Interviewer: What is the target?

Designer: A killer toxin Kp4 domain-containing protein from Aspergillaceae, possibly just one domain of it.

Interviewer: And the site?

Designer: Mostly strands, bordered by loops and part of a helix. An 85-residue minibinder meets it with two helices.

Interviewer: Here are the sequences.

Target: MKSIAFLLLAVPLSLADNCRPNIQYCGYNLLKRGNYYAQINDALRDANQPTDETHVDQGLFWCTGGANGEITFISFCQSGCHDGGTGRSDWCN

Starting binder: NLIRRMIRETERRQNIVFAMMQPVAVALLAAYRAARRAREQQAQQSAEEIERARQRRQRLLRELQELTQIADGYGAMIRFLESLL

Predicted starting complex, target first:
Amino acid sequence: MKSIAFLLLAVPLSLADNCRPNIQYCGYNLLKRGNYYAQINDALRDANQPTDETHVDQGLFWCTGGANGEITFISFCQSGCHDGGTGRSDWCN
Amino acid sequence: NLIRRMIRETERRQNIVFAMMQPVAVALLAAYRAARRAREQQAQQSAEEIERARQRRQRLLRELQELTQIADGYGAMIRFLESLL
Repeated sequence: MKSIAFLLLAVPLSLADNCRPNIQYCGYNLLKRGNYYAQINDALRDANQPTDETHVDQGLFWCTGGANGEITFISFCQSGCHDGGTGRSDWCN
Repeated sequence: NLIRRMIRETERRQNIVFAMMQPVAVALLAAYRAARRAREQQAQQSAEEIERARQRRQRLLRELQELTQIADGYGAMIRFLESLL
């Protein structure tokens, strides 16, 4: 019983471990880093964007990181979203 | 060497723009959460209040997109300079 409660309290590790603040990410890179699918869909819906696989994968998102732990939609990359590499921001082509 | 120094200076400028994006993104998230809570609670709001809130979210999103374009310009410059190494 206590172990389950500690595991739930420790679950925020996934929010802190996965996206780096001050970095913008292609949706497909967020999905590689962690379980962002629900957050990507929420960000797309908030911005009145389609939620199909293309908008999920090729959207550009901002990582707020830290205590906020959330992502925000920036734009849909019409010509595809480019992987900037480890430790660097992604960008729209 | 000079090229590496230029890369570091351009990265510093890009990071300043990214730092400007953070408060805009936080404000936009807060505005989205407020809109979602209002819909879920069936809060009574005038049409003027609803439209002003929507316009604010659109202004914040446009600002984020403009800042991203500037940061991406610095990114392109960094990649060009790196190609000269």

Designer: All structures and binding effects here are computed, and only experiments could confirm them. Each round changes the binder and is compared with the best design so far.

Interviewer: We begin with Ala25Leu, in the first helix. The alanine rests against target Trp62.

Designer: Predicted binding is much weaker. Leucine also reaches target Thr72, but binder Gln22 loses its hydrogen bonds to target Trp62 and Thr64. The extra bulk probably displaces its neighbors.

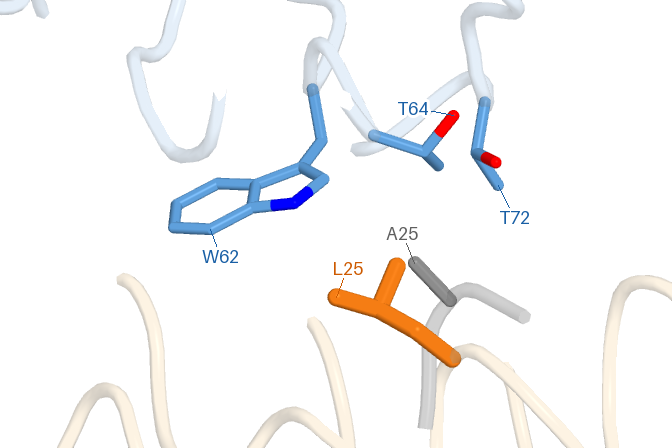
Ala25Leu beside target Trp62, Thr64 and Thr72, with the old side chain gray, the new one orange and target residues blue. Dashes in these pictures mark polar contacts in a single prediction; the discussion ignores those that don't recur across predictions.

Interviewer: What about Arg79Asn, in the second helix, where arginine lies against target Trp91?

Designer: It is computed to be favorable, so we keep it. Asparagine still touches that ring, while binder Glu11 gains a salt bridge to target Arg88 and binder Gln22 a hydrogen bond to target Asn22. Removing a positive charge may suit the area around target Arg88.

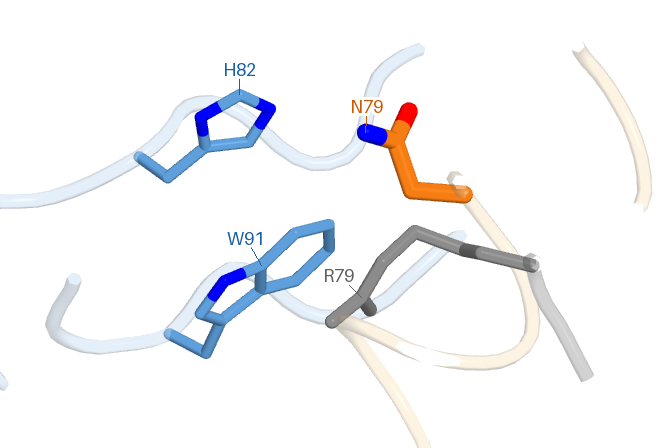
Arg79Asn with target His82 and Trp91.

Interviewer: Next is Thr68Leu. Threonine hydrogen-bonds to target Gln24 and touches target Ile74.

Designer: Predicted binding is far weaker, with no reliable placement for the binder. Leucine is larger and lacks the hydroxyl, either of which could matter.

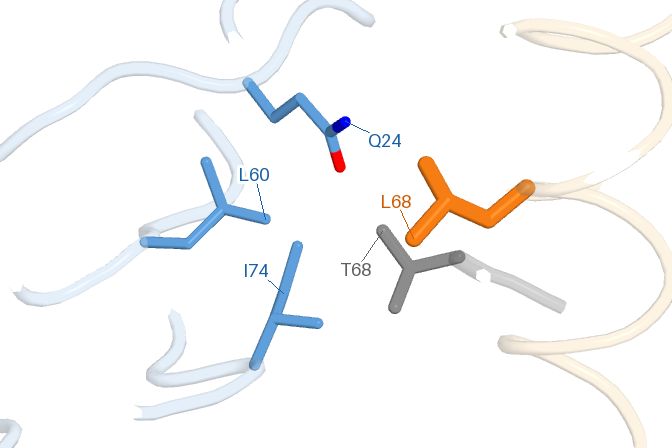
Thr68Leu with target Gln24, Leu60 and Ile74.

Interviewer: And Gln22Trp? The glutamine hydrogen-bonds to target Asn22, Trp62 and the Thr64 backbone.

Designer: That is computed to be strongly unfavorable, and the binding arrangement becomes uncertain. A bulky ring presumably cannot replace the amide in this polar network.

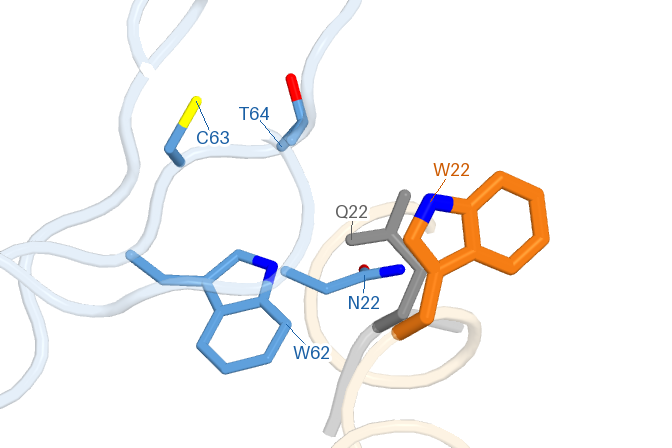
Gln22Trp with target Asn22, Trp62 and Thr64.

Interviewer: Met21 leans on target Trp62. What does Met21Leu do?

Designer: It makes predicted binding much weaker. Leucine still touches the ring, though binder Asp72 loses a hydrogen bond to the target Cys92 backbone. The contacts hardly explain such a drop; perhaps flexible methionine fits the ring better.

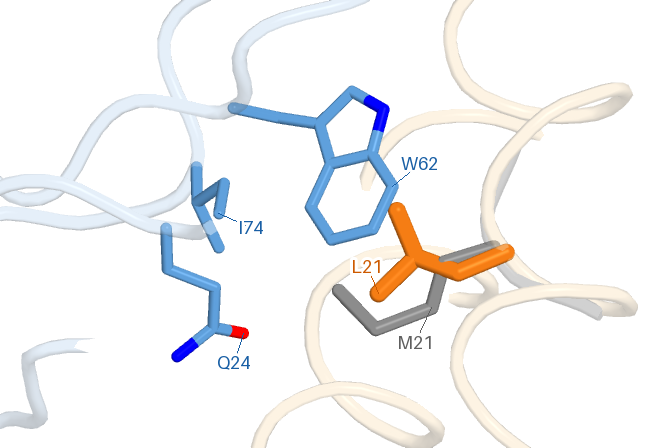
Met21Leu with target Gln24, Trp62 and Ile74.

Interviewer: Then Tyr32Arg, where tyrosine sits against target Asp46.

Designer: Predicted binding is stronger, and the change carries forward. Arginine touches target Asp46 and Ala47 and hydrogen-bonds to target Thr72 and the Phe73 backbone. Binder Arg36 also gains a salt bridge to target Asp42. A long, positive hydrogen-bond donor plausibly suits this acidic edge.

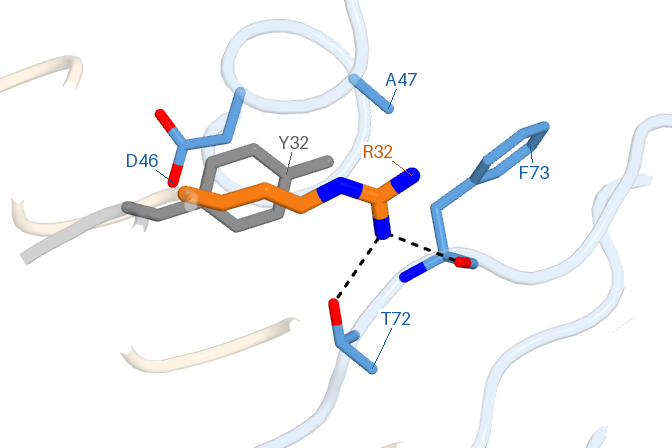
Tyr32Arg with target Asp46, Ala47, Thr72 and Phe73.

Interviewer: How does Phe18Gln fare? The ring nestles among target Ile23, Gln24, Trp62 and Ser89.

Designer: Predicted binding is far weaker. Glutamine touches target Trp62 and hydrogen-bonds to target Ser89, but leaves the others, and binder Thr68 loses its bond to target Gln24. A polar contact apparently cannot replace broad aromatic packing.

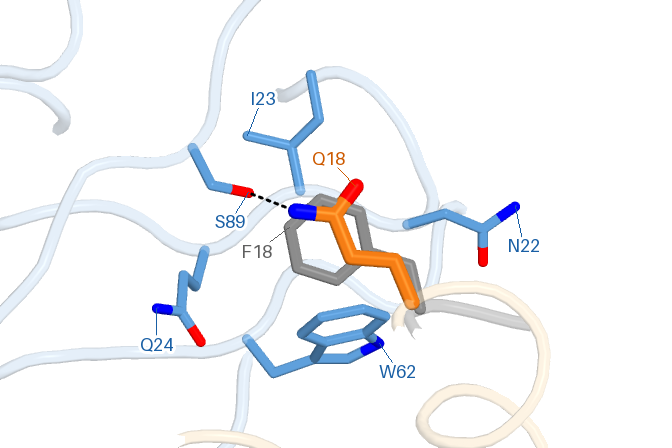
Phe18Gln with target Ile23, Gln24, Trp62 and Ser89.

Interviewer: This round combines Met21Glu, Gln22Tyr, Arg32Ile and Asn79Arg. The old residues meet, respectively, target Trp62, the polar patch beside it, the Asp46 edge and Trp91.

Designer: The set is computed to be strongly unfavorable, and no dependable complex emerges. Putting charge against target Trp62 or removing hydrogen-bonding groups could contribute, but no change can be singled out.

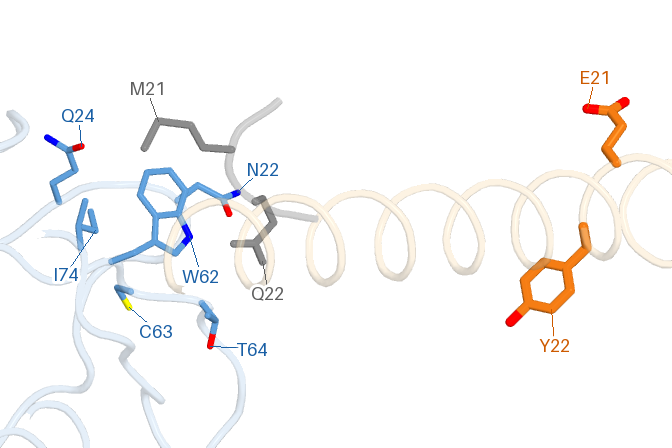
Gln22Tyr and Met21Glu, overlaid on the earlier design's pose, near target Asn22, Trp62 and Thr64.

Interviewer: What of Leu61Met? This second-helix leucine touches target Ile74.

Designer: Predicted binding is about the same, so leucine stays. Methionine only grazes that isoleucine, suggesting the contact is dispensable.

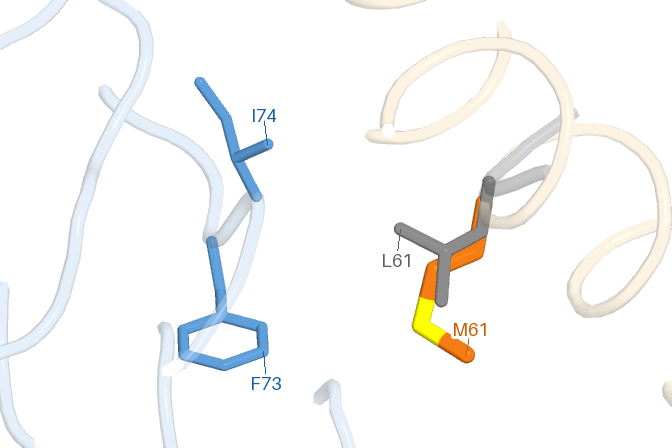
Leu61Met with target Phe73 and Ile74.

Interviewer: And Leu61Ile, replacing the same leucine beside target Ile74?

Designer: Here predicted binding is much weaker. Isoleucine makes no lasting target contact, and binder Arg36 loses its bridge to target Asp42. Since methionine is tolerated with little contact, the cause may be isoleucine's branching near the backbone, which suits helices less well.

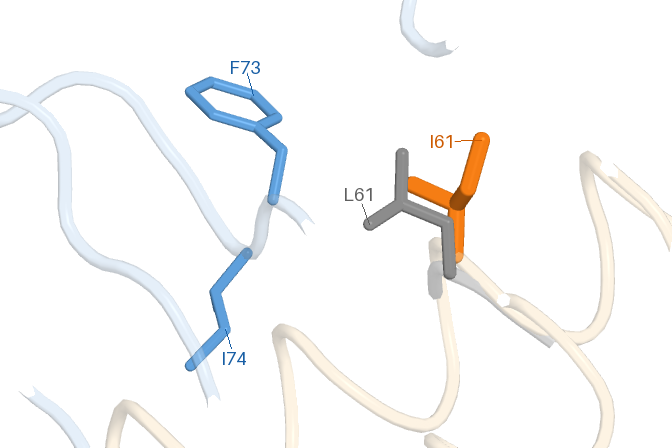
Leu61Ile with target Phe73 and Ile74.

Interviewer: Now Gln22Leu, Ala25Asn, Asp72Met and Asn79Thr together. The first two old residues contact target Trp62, the others target Trp91, and the aspartate also hydrogen-bonds to target Gln24.

Designer: They are computed to be highly unfavorable. The binder shifts, positions 22 and 72 lose their hydrogen bonds, and binder Phe18 leaves target Ile23 and Trp62. Losing polar anchors may explain it, though the changes cannot be separated.

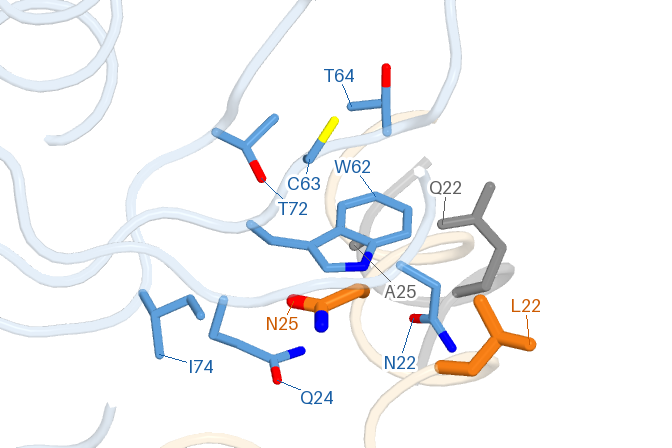
Gln22Leu and Ala25Asn with target Asn22, Trp62, Thr64 and Thr72.

Interviewer: What about Gln22Asn, Arg32Tyr, Thr68Ser and Gly75Val? Glutamine bonds around target Trp62, arginine to target Thr72 and Phe73, and threonine to target Gln24, while glycine just brushes target Trp91.

Designer: Predicted binding is stronger, and all four are kept. Binder Asn22 retains the hydrogen bond to target Trp62, and binder Ser68 the one to target Gln24. Tyrosine returns to target Asp46 without arginine's hydrogen bonds, while valine covers target Ser89 and Trp91. Filling that space may help, but the credit belongs to the group.

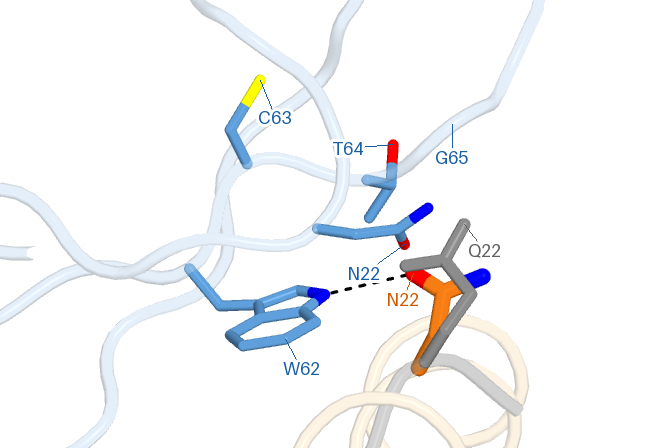
Gln22Asn with target Asn22, Trp62 and Thr64.

Interviewer: Next, Ser68Leu, at the serine bonded to target Gln24.

Designer: The change is computed to be very unfavorable. Leucine reaches target Leu60 and Ile74, but both it and binder Asp72 now lack a hydrogen bond to target Gln24. As with the earlier leucine here, a small hydroxyl side chain seems to fit better.

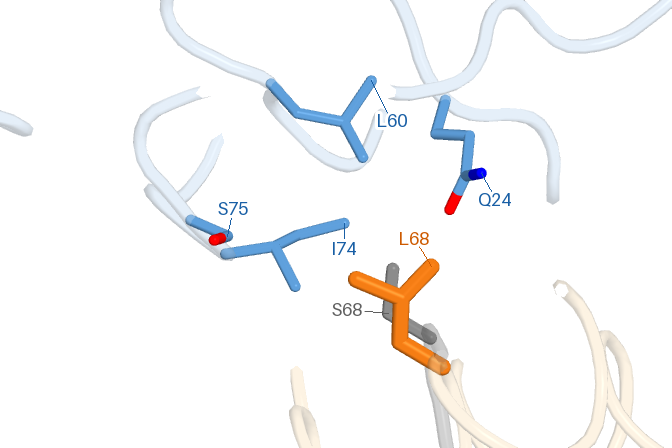
Ser68Leu with target Gln24, Leu60 and Ile74.

Interviewer: Ile78 lies along target Arg88. What happens with Ile78Leu?

Designer: Predicted binding is essentially unchanged, and isoleucine remains. Leucine only skims the arginine, so this contact probably contributes little.

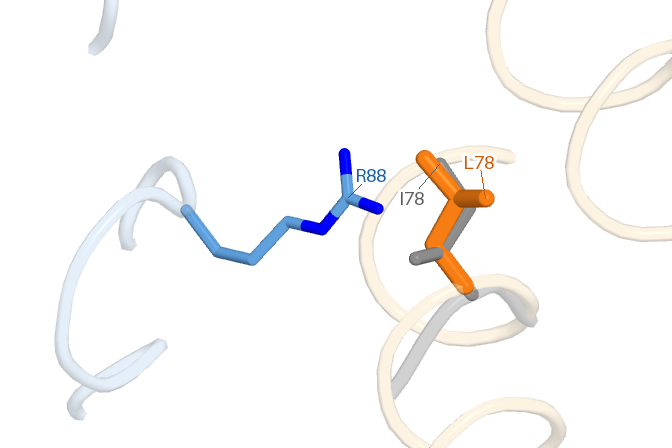
Ile78Leu with target Arg88.

Interviewer: And Asp72Asn? The aspartate touches target Trp91 and hydrogen-bonds to target Gln24 and the Cys92 backbone.

Designer: It is computed to be about neutral, so aspartate stays. Asparagine keeps all but the backbone bond, suggesting that neither this bond nor the charge is essential.

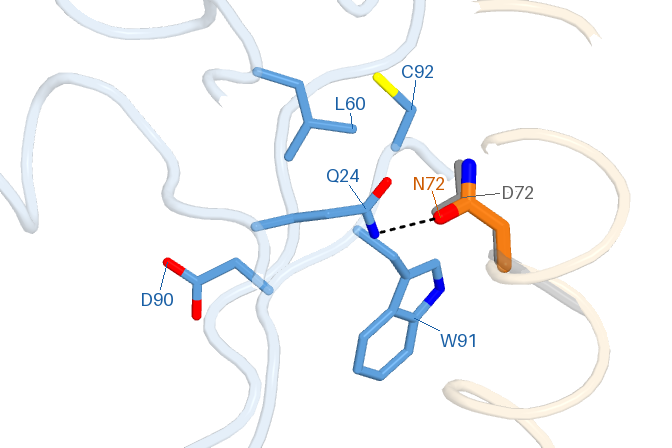
Asp72Asn with target Gln24, Trp91 and Cys92.

Interviewer: Now Phe18Tyr, Ala25Val, Tyr32His and Ser68Phe. The first two old residues touch target Trp62, tyrosine meets target Asp46, and serine bonds to target Gln24.

Designer: Predicted binding is far weaker, with no trustworthy pose. Crowding at binder positions 25 and 68 would fit earlier rounds, but the blame cannot be apportioned.

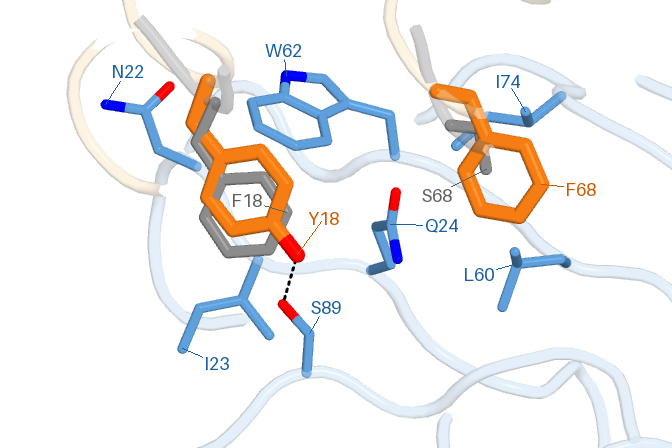
Phe18Tyr and Ser68Phe with target Gln24, Leu60, Trp62 and Ile74.

Interviewer: What about Leu64Trp? This second-helix leucine rests on target Ile74.

Designer: It is computed to be strongly unfavorable. Tryptophan also reaches target Trp62, but the binder moves. Its Phe18 leaves target Gln24 and Ser89, and its Gln65 loses a hydrogen bond to the target Ile74 backbone. The ring likely wedges the helices out of position.

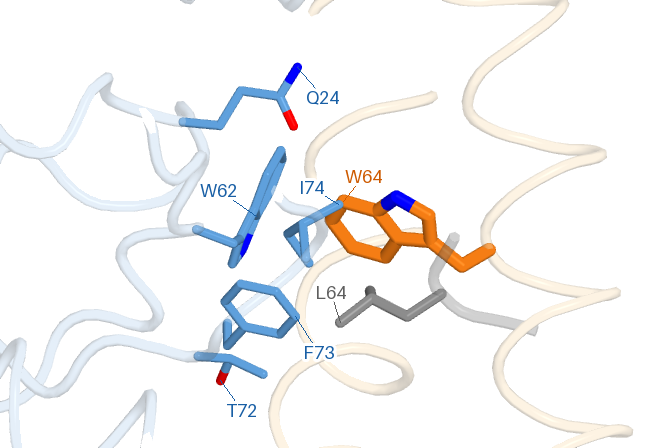
Leu64Trp with target Gln24, Trp62 and Ile74.

Interviewer: And Arg36Met, where arginine forms a salt bridge with target Asp46?

Designer: Predicted binding hardly moves, and arginine is retained. Methionine has no persistent target contact, so the bridge seems optional, perhaps because water competes for charges at an interface's rim.

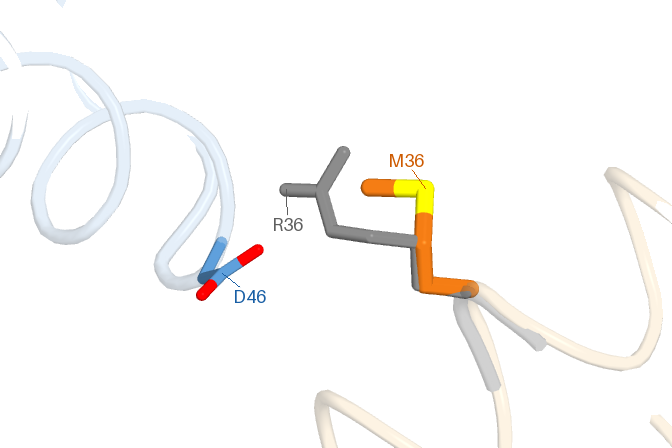
Arg36Met with target Asp46.

Interviewer: Which design is best overall?

Designer: The one carrying Gln22Asn, Thr68Ser, Gly75Val and Arg79Asn. Its predicted binding is much stronger than the starting binder's, and its interface is modelled with confidence.

Final binder: NLIRRMIRETERRQNIVFAMMNPVAVALLAAYRAARRAREQQAQQSAEEIERARQRRQRLLRELQELSQIADGYVAMINFLESLL

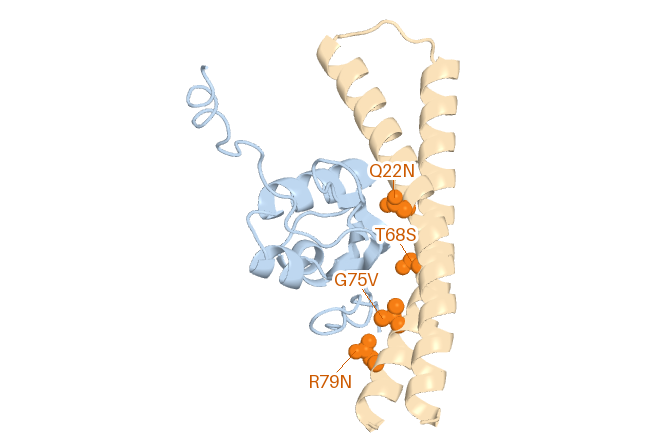
The final complex, with the target pale blue, the binder pale orange and side chains that differ from the start as orange spheres.

Interviewer: So what does this target want from a binder?

Designer: The predictions favor a close fit around target Trp62, Gln24 and Ile74. On the binder, that means aromatic Phe18, flexible Met21, small Ala25 and medium-sized Leu64. Hydrogen bonds come from an amide at 22, a small hydroxyl side chain at 68, and aspartate or asparagine at 72.

Near target Trp91, they favor asparagine over arginine at binder position 79, with Val75 supported only as part of a group. Arginine at 32 is computed to be favorable alone, although the best design has tyrosine. Positions 36 and 78 look more forgiving.

The things to avoid are extra bulk at binder positions 22, 25, 64 and 68, glutamine at 18, leucine at 21 and isoleucine at 61. An added contact is seldom predicted to pay when it dislodges the packing and hydrogen bonds around it.